# Designing a minibinder against SufE

The target is SufE from Alphaproteobacteria, a protein associated with iron-sulfur metabolism.

Target sequence: MLPPIAEIVDNFAFLEEWEDRHQYLMELGRKLPPLPEEARTEANKVRGCVSQVWLETLVDRAGGTPRLHFRGDSDAHITKGVVAVLIAFFDGRPAADAAKADAFGLFQKLGLSEHLTAQRSNGARAMMERMRSDAARVAEAA

Starting binder, 73 residues: LSTRNLSPEERRQYVKFIQLIDDLIDERNQDGEITPEARKKMDAVRAEMRSFAKKNPNFKPYYEELLAMIDEI

A model of the two together, with the target as the first chain:
Amino acid sequence: MLPPIAEIVDNFAFLEEWEDRHQYLMELGRKLPPLPEEARTEANKVRGCVSQVWLETLVDRAGGTPRLHFRGDSDAHITKGVVAVLIAFFDGRPAADAAKADAFGLFQKLGLSEHLTAQRSNGARAMMERMRSDAARVAEAA
Amino acid sequence: LSTRNLSPEERRQYVKFIQLIDDLIDERNQDGEITPEARKKMDAVRAEMRSFAKKNPNFKPYYEELLAMIDEI
Repeated sequence: MLPPIAEIVDNFAFLEEWEDRHQYLMELGRKLPPLPEEARTEANKVRGCVSQVWLETLVDRAGGTPRLHFRGDSDAHITKGVVAVLIAFFDGRPAADAAKADAFGLFQKLGLSEHLTAQRSNGARAMMERMRSDAARVAEAA
Repeated sequence: LSTRNLSPEERRQYVKFIQLIDDLIDERNQDGEITPEARKKMDAVRAEMRSFAKKNPNFKPYYEELLAMIDEI
């Protein structure tokens, strides 16, 4: 089970060296629940990632205001950690809030923008855009 | 595995080997298969990991973890 985003932010702040942050990112990726094979569909595949990345958006309407939950996976080890951070950031938000959430600002705060390759940074942006786009679509349909 | 017991050089090498393994994953064809060219690179990466682990005995459990990762490609 992923830790709350506030804990992730605190741990990155405490871990000042990239090698330690990299290891923590790997640990977060290992905490992602395995994505069931039936969820690894073309519809769930994130375009713009060189690695294979799947993101499934789940909508919870039980409370009247739609809330989002996400499942995800990747076949690349660092990318799986990036998926974990993004899920911890977006999961459980009202769709309207998720649509406006500043995941890029989060990545800058964690120092990830400075240490990921351009290819992996572009992949992270594609994931953020997918999650925000899904959230906007759900929020508008409500 | 925690890397707290590794020297700074060993931690940098661990990060490097993870990067190399993820690069190999990225080089798979659209069917998820390793090309013959990528397989040669995989063998070179295995040899480098093995050589480093022989020179750095504390790295052995990390070498075993890395080997499992590359073998799953």

The site spans the target's helical stretch from Trp18 to Arg30, the region from Asp75 to Thr79, and a neighboring patch around Val50, Ser51 and Arg120. The binder meets it mainly through helix 1, with further contacts from its N-terminal loop and helix 3. All structures and binding outcomes here are computed, not measured. Each variant is made from, and compared with, the best design so far.

## The N-terminal loop and the outer salt bridges

Q: Binder Arg4, in the N-terminal loop, has no steady target contact. Suppose R4L were introduced. What would happen to predicted binding?

A: It would likely improve, and R4L is kept. Leu4 makes no steady contact either. Elsewhere, binder Asn29 gains a hydrogen bond to target Asp75 and binder Gln30 rests against target Val50, while binder Gln19 loses its bond to target Arg120. Any benefit seems indirect.

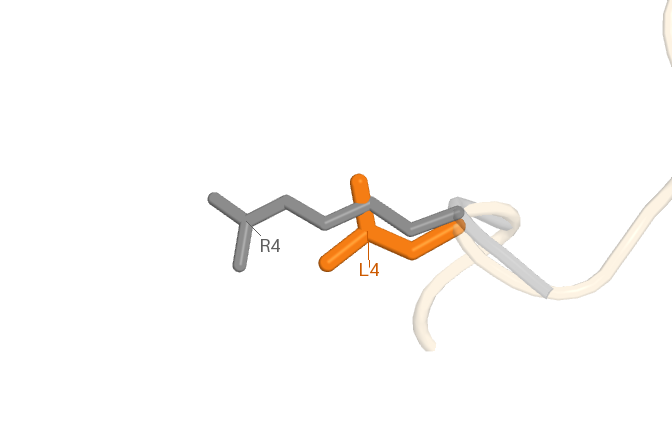
R4L, with no target residue near enough to draw; close-ups show old side chains in gray, new ones in orange and target residues in blue. These views use one predicted model apiece and draw its polar contacts as dashes; the text follows the consensus of the predictions, so the two can differ.

Q: Binder Arg28 in helix 1 and Glu65 in helix 3 form salt bridges with target Asp75 and Arg30, respectively. Do R28L and E65D together weaken the interaction?

A: No, the predicted interaction is essentially unaffected, and neither edit is kept. Asp65 preserves its bridge, while Leu28 has no steady partner. The bridge to target Asp75 may be dispensable, though gains elsewhere could mask its loss.

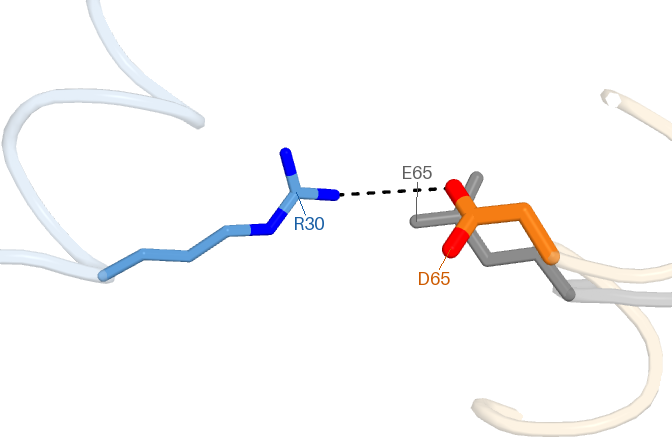
E65D beside target Arg30.

## Around target His77

Q: Binder Met69, in helix 3, lies against target His77. Does the M69H variant hold on as well as before?

A: No, it is predicted to hold on far less well, and no reliable bound arrangement emerges. A rigid, polar ring may be a poor substitute for flexible, nonpolar methionine.

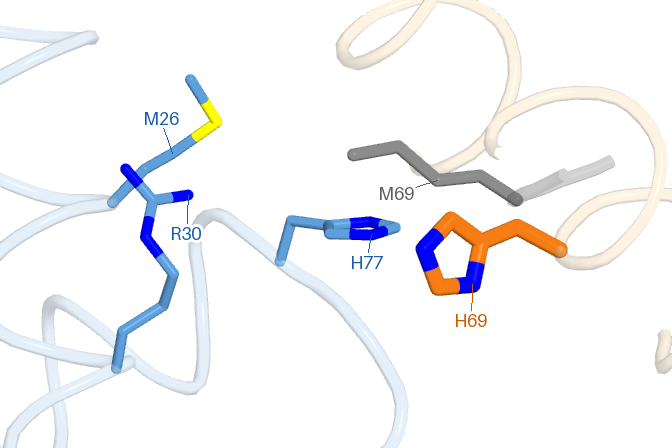
M69H with target Met26, Arg30 and His77.

Q: Binder Asp22, in helix 1, touches target Ala76 and hydrogen-bonds to His77, to the backbone of His77 and Ile78, and through its own backbone to Arg120. Does D22H outperform the best design so far?

A: No, it is predicted to fall far short, with its placement uncertain. A small carboxylate can accept several hydrogen bonds at once, which the bulkier histidine probably cannot reproduce.

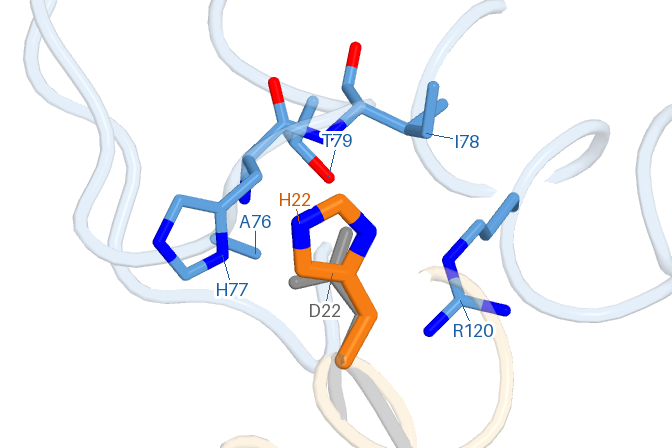
D22H, laid onto the earlier design's pose, with target Ala76, His77, Ile78 and Arg120.

## Along helix 1 and the loop before it

Q: In helix 1, binder Arg12 rests on target Glu19, and binder Ile25 on target Asp75. Suppose R12K and I25V were introduced. What would happen to predicted binding?

A: It would probably weaken. Lys12 only grazes target Glu19. Val25 touches target Asp75 and Ala76, but nearby hydrogen bonds to target Ser51 and Asp75 disappear. The shorter valine may seat this end of the helix differently, although the two edits cannot be separated.

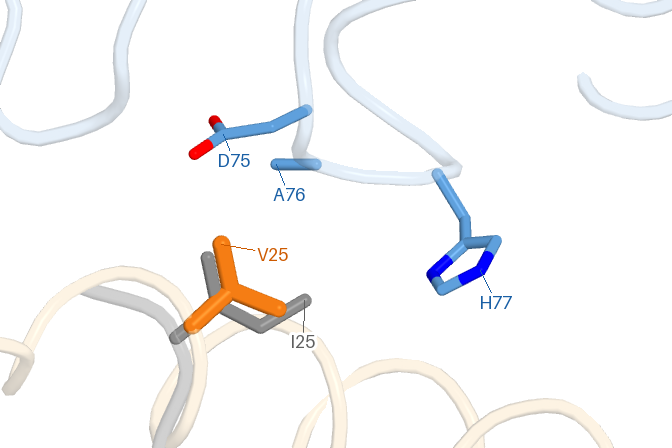
I25V with target Asp75, Ala76 and His77.

Q: Binder Asp26, in helix 1, touches target Val50, hydrogen-bonds to Ser51 and forms a salt bridge with Arg120. Does D26R weaken the interaction?

A: Yes, the predicted interaction is much weaker. Arg26 keeps only the Val50 contact, and binder Asn29 loses its bond to target Asp75. Reversing the charge likely turns attraction to target Arg120 into repulsion.

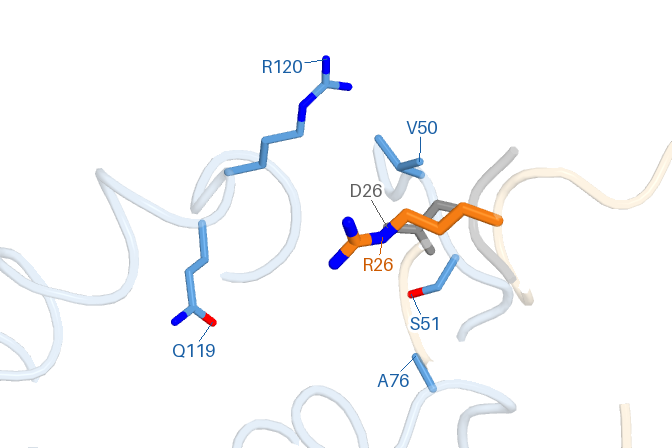
D26R with target Val50, Ser51 and Arg120.

Q: Binder Ser2, in the loop, brushes target Gln23, while binder Ile18, in helix 1, nestles against target His22, Met26 and Ile78. With S2N and I18L, does the binder hold on as well?

A: No, predicted binding is far poorer, and the complex cannot be modelled reliably. Leucine branches differently from isoleucine and may fit this patch badly, but S2N could also contribute.

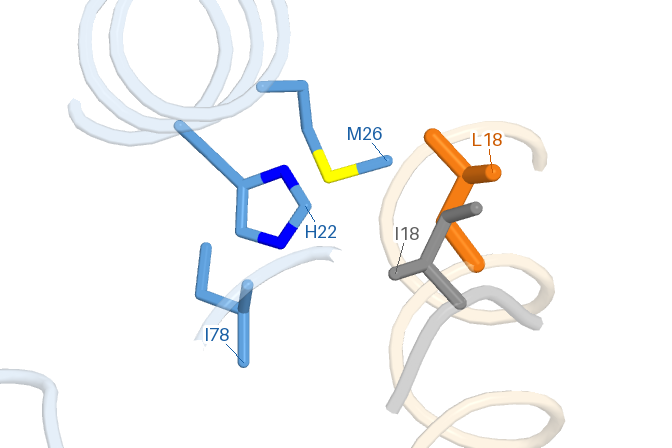
I18L with target His22, Met26 and Ile78.

Q: Binder Thr3, in the loop, leans on target Gln23. Is it fair to say that T3L outperforms the best design so far?

A: Yes, it is predicted to bind better, and T3L is kept. Leu3 reaches target Glu19 as well as Gln23, and binder Asp26 settles against target Ser51, though binder Tyr14 and Gln30 lose contacts. Leucine plausibly covers more of the nonpolar stems of Glu19 and Gln23.

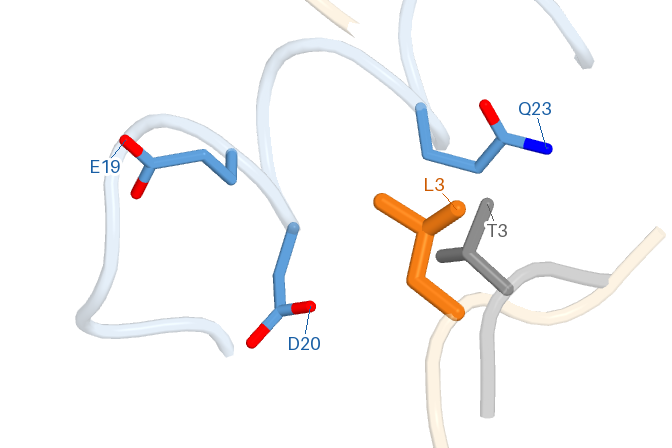
T3L with target Glu19, Asp20 and Gln23.

## Target Glu19, Asp20 and their surroundings

Q: In helix 1, binder Arg11 lies against target Glu19 and forms a salt bridge with Asp20, while binder Arg12 now just skims Glu19. Suppose R11K and R12K were introduced. What would happen to predicted binding?

A: It would likely improve, and both edits are kept. Lys11 retains both contacts, and Lys12 sits more fully on target Glu19. Lysine preserves the positive charge that suits this acidic patch, but neither edit can be credited alone.

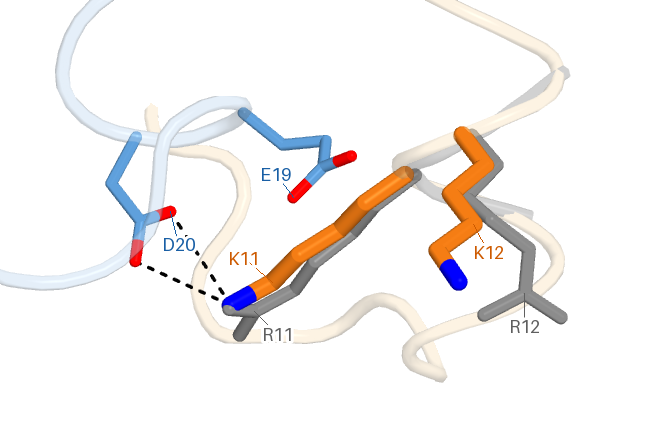
R11K and R12K with target Glu19 and Asp20.

Q: Binder Lys11 contacts target Glu19 and Asp20, and binder Met69 contacts target His77. Do K11R and M69Y together weaken the interaction?

A: Yes, predicted binding drops sharply, leaving no trustworthy arrangement. Arg11 worked in earlier designs, so suspicion falls on the bulky Tyr69 ring, though it is not tested alone.

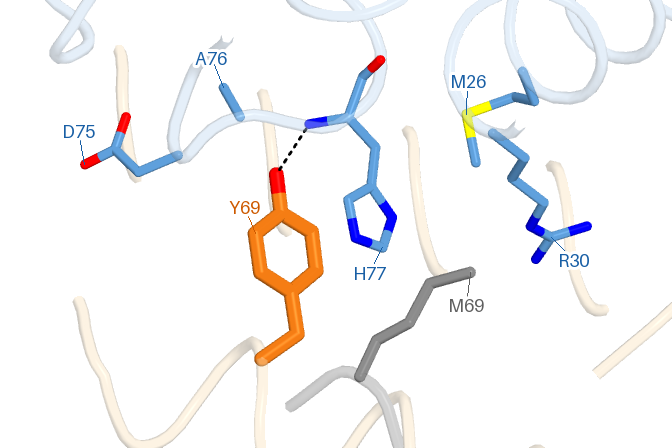
M69Y with target Met26, Arg30 and His77.

Q: The backbone of binder Leu1 hydrogen-bonds to target Gln23, and binder Lys11 pairs with target Asp20. Does a variant with L1Y and K11H hold on as well?

A: No, it is expected to hold on much less well. Tyr1 shifts to target Phe14 and Leu15, and binder Leu3 and Leu4 gain contacts. His11 touches target Asp20 and bonds to the Glu19 backbone, but the salt bridge is gone. The lost charge, the rearranged loop or both may outweigh the added contacts.

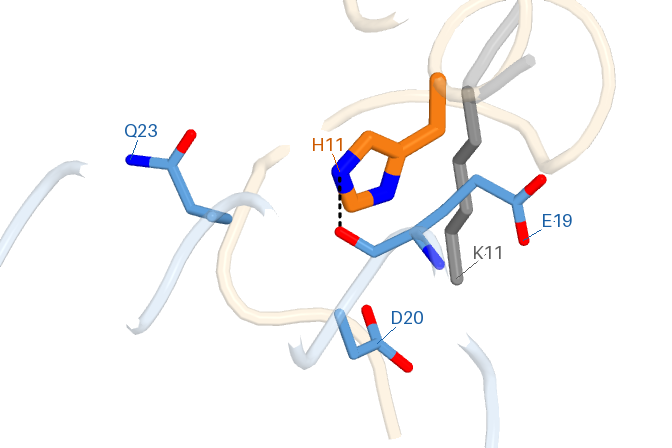
K11H with target Glu19, Asp20 and Gln23.

## The middle of the site and its edges

Q: Binder Ile18 currently sits against target His22 and Met26. Does I18F outperform the best design so far?

A: No, it is predicted to do far worse. Phe18 also reaches target His77 and Ile78, but binder Asn29 loses a hydrogen bond to target Gln52. The larger ring may push the helix out of position, so more contact need not mean a better fit.

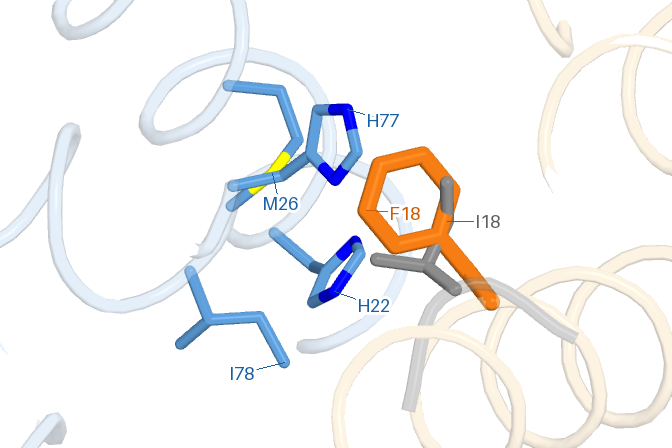
I18F with target His22, Met26, His77 and Ile78.

Q: Binder Met69 still rests on target His77. Suppose M69H were introduced into this updated design. What would happen to predicted binding?

A: It would probably weaken greatly. His69 touches and hydrogen-bonds to target His77, but binder Asn29 loses its hold on target Gln52 and Asp75. The new bond apparently cannot make up for methionine's adaptable packing.

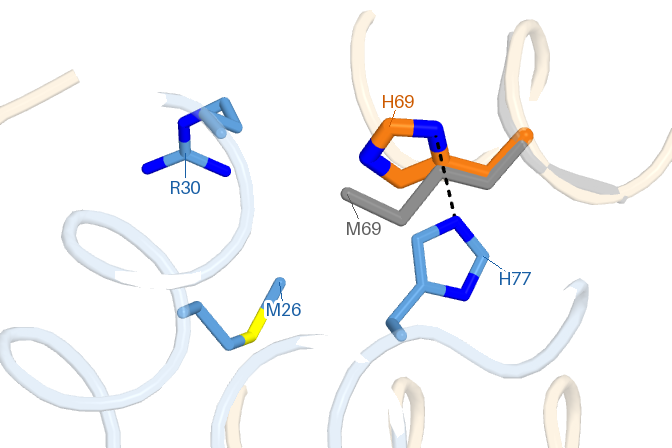
M69H near target Met26, Arg30 and His77.

Q: Binder Leu1 hydrogen-bonds to target Gln23 through its backbone. Does L1Q weaken the interaction?

A: No, the prediction is essentially unchanged, and Leu1 stays. Gln1 makes the same bond, probably because a backbone contact asks little of the side chain as long as the loop stays in place.

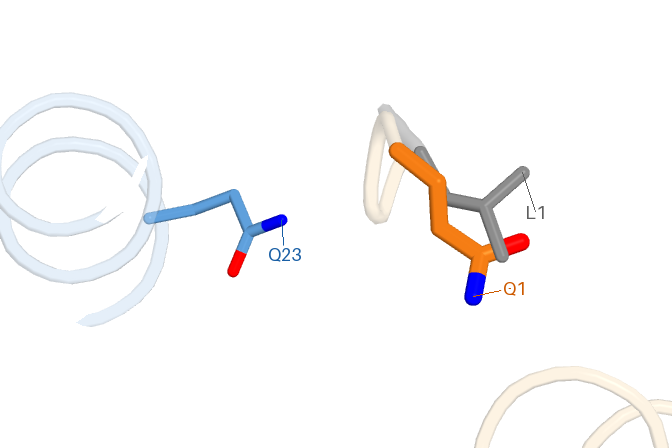
L1Q beside target Gln23.

Q: Binder Val15, in helix 1, fits against target Glu19 and His22. Does the V15W variant hold on as well?

A: No, its predicted hold is far weaker. Trp15 hydrogen-bonds to target His22 and reaches Ile78, but leaves Glu19. Binder Asn29 again loses target Gln52 and Asp75, suggesting that the large ring displaces the helix.

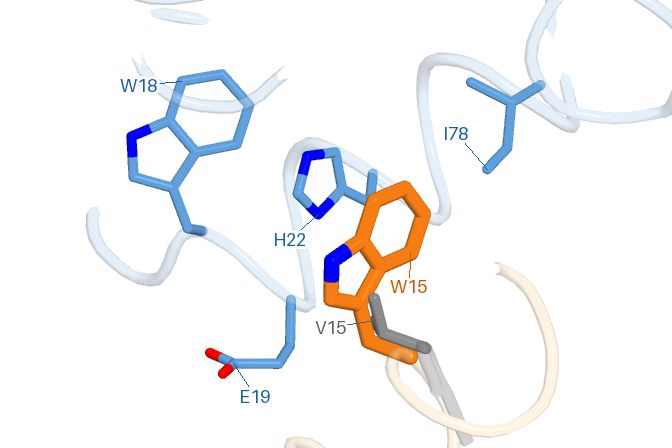
V15W with target Trp18, Glu19, His22 and Ile78.

Q: Binder Ile18 touches target His22 and Met26, and binder Ile25 touches target Asp75 and Ala76. Does a variant with I18H and I25N outperform the best design so far?

A: No, it is predicted to be much worse and has no dependable placement. Both edits turn nonpolar contacts polar, which likely makes burying them less favorable. Their shares of the loss are unknown.

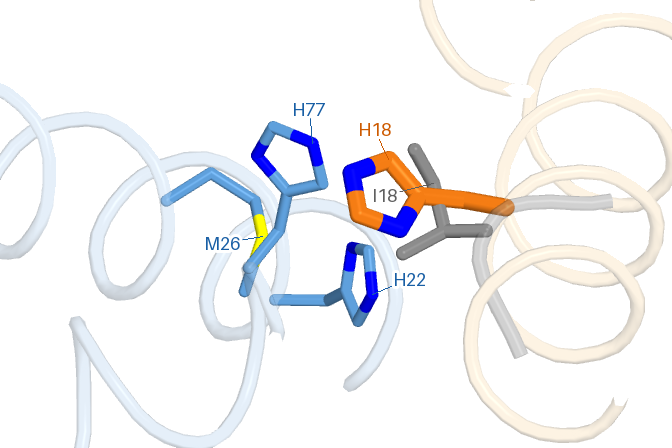
I18H with target His22, Met26 and His77.

## The start of helix 1 and the helix 3 contact

Q: In helix 1, binder Pro8 has no steady target contact, and binder Lys12 rests on target Glu19. Suppose P8K and K12R were introduced. What would happen to predicted binding?

A: It would likely improve, and both edits are kept. Arg12 still rests on target Glu19, and Lys8 has no steady partner, so the contacts do not explain the gain. Extra positive charge near the acidic patch is one possibility.

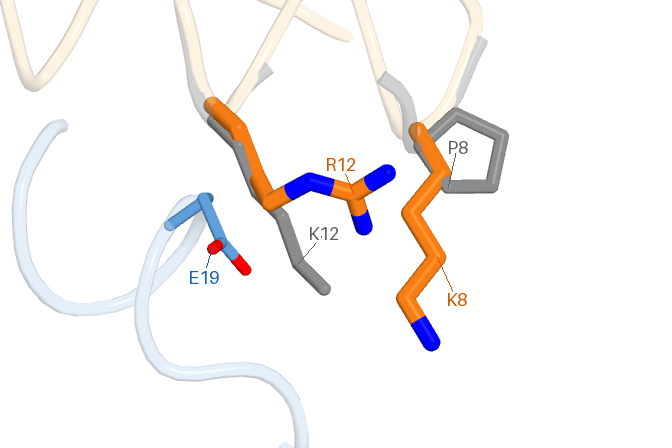
P8K and K12R with target Glu19.

Q: With those edits in place, binder Met69 still touches target His77. Does M69H weaken the interaction here?

A: Yes, the predicted loss is again large. His69 hydrogen-bonds to target His77 and binder Leu4 reaches target Gln23, but binder Ile25 loses target Ala76. The repeated result suggests that histidine itself is ill-suited to this position.

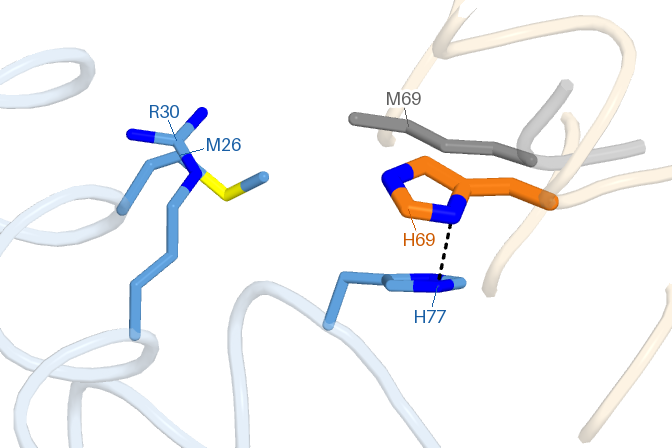
M69H alongside target Met26, Arg30 and His77.

## What this target wants from a binder

The best design carries T3L, R4L, P8K and R11K, with position 12 back at arginine. It is predicted to bind far better than the start, through a confidently modelled interface.

Final binder: LSLLNLSKEEKRQYVKFIQLIDDLIDERNQDGEITPEARKKMDAVRAEMRSFAKKNPNFKPYYEELLAMIDEI

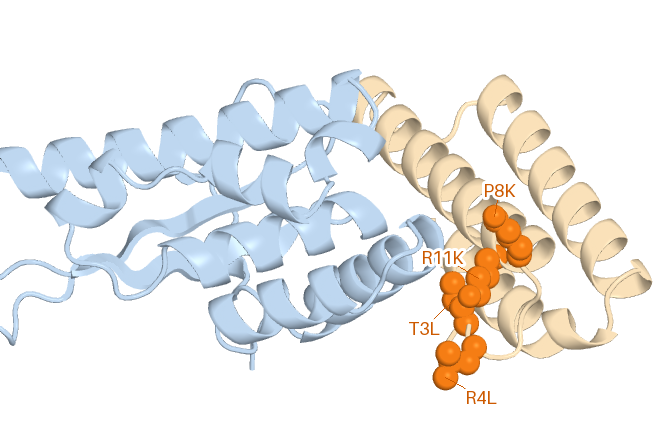
The final complex, with the target in pale blue, the binder in pale orange and side chains that differ from the start as orange spheres.

The predictions favor keeping the binder's central contacts intact. Asp22 supplies hydrogen bonds at target His77 and Ile78, and Asp26 supplies them at target Ser51 while pairing with Arg120. Binder Val15, Ile18 and Ile25 provide compact nonpolar packing, and flexible Met69 suits target His77. Several weaker variants lose the bonds from binder Asn29 to target Gln52 or Asp75, so these look worth preserving.

At the edges, the predictions favor positive side chains at binder positions 11 and 12, facing target Glu19 and Asp20, and leucine at positions 3 and 4. An acidic residue at binder position 65 maintains the bridge to target Arg30.

They disfavor histidine at binder position 22, a positive charge at 26, and rings at 15, 18 or 69, even when those rings add contacts.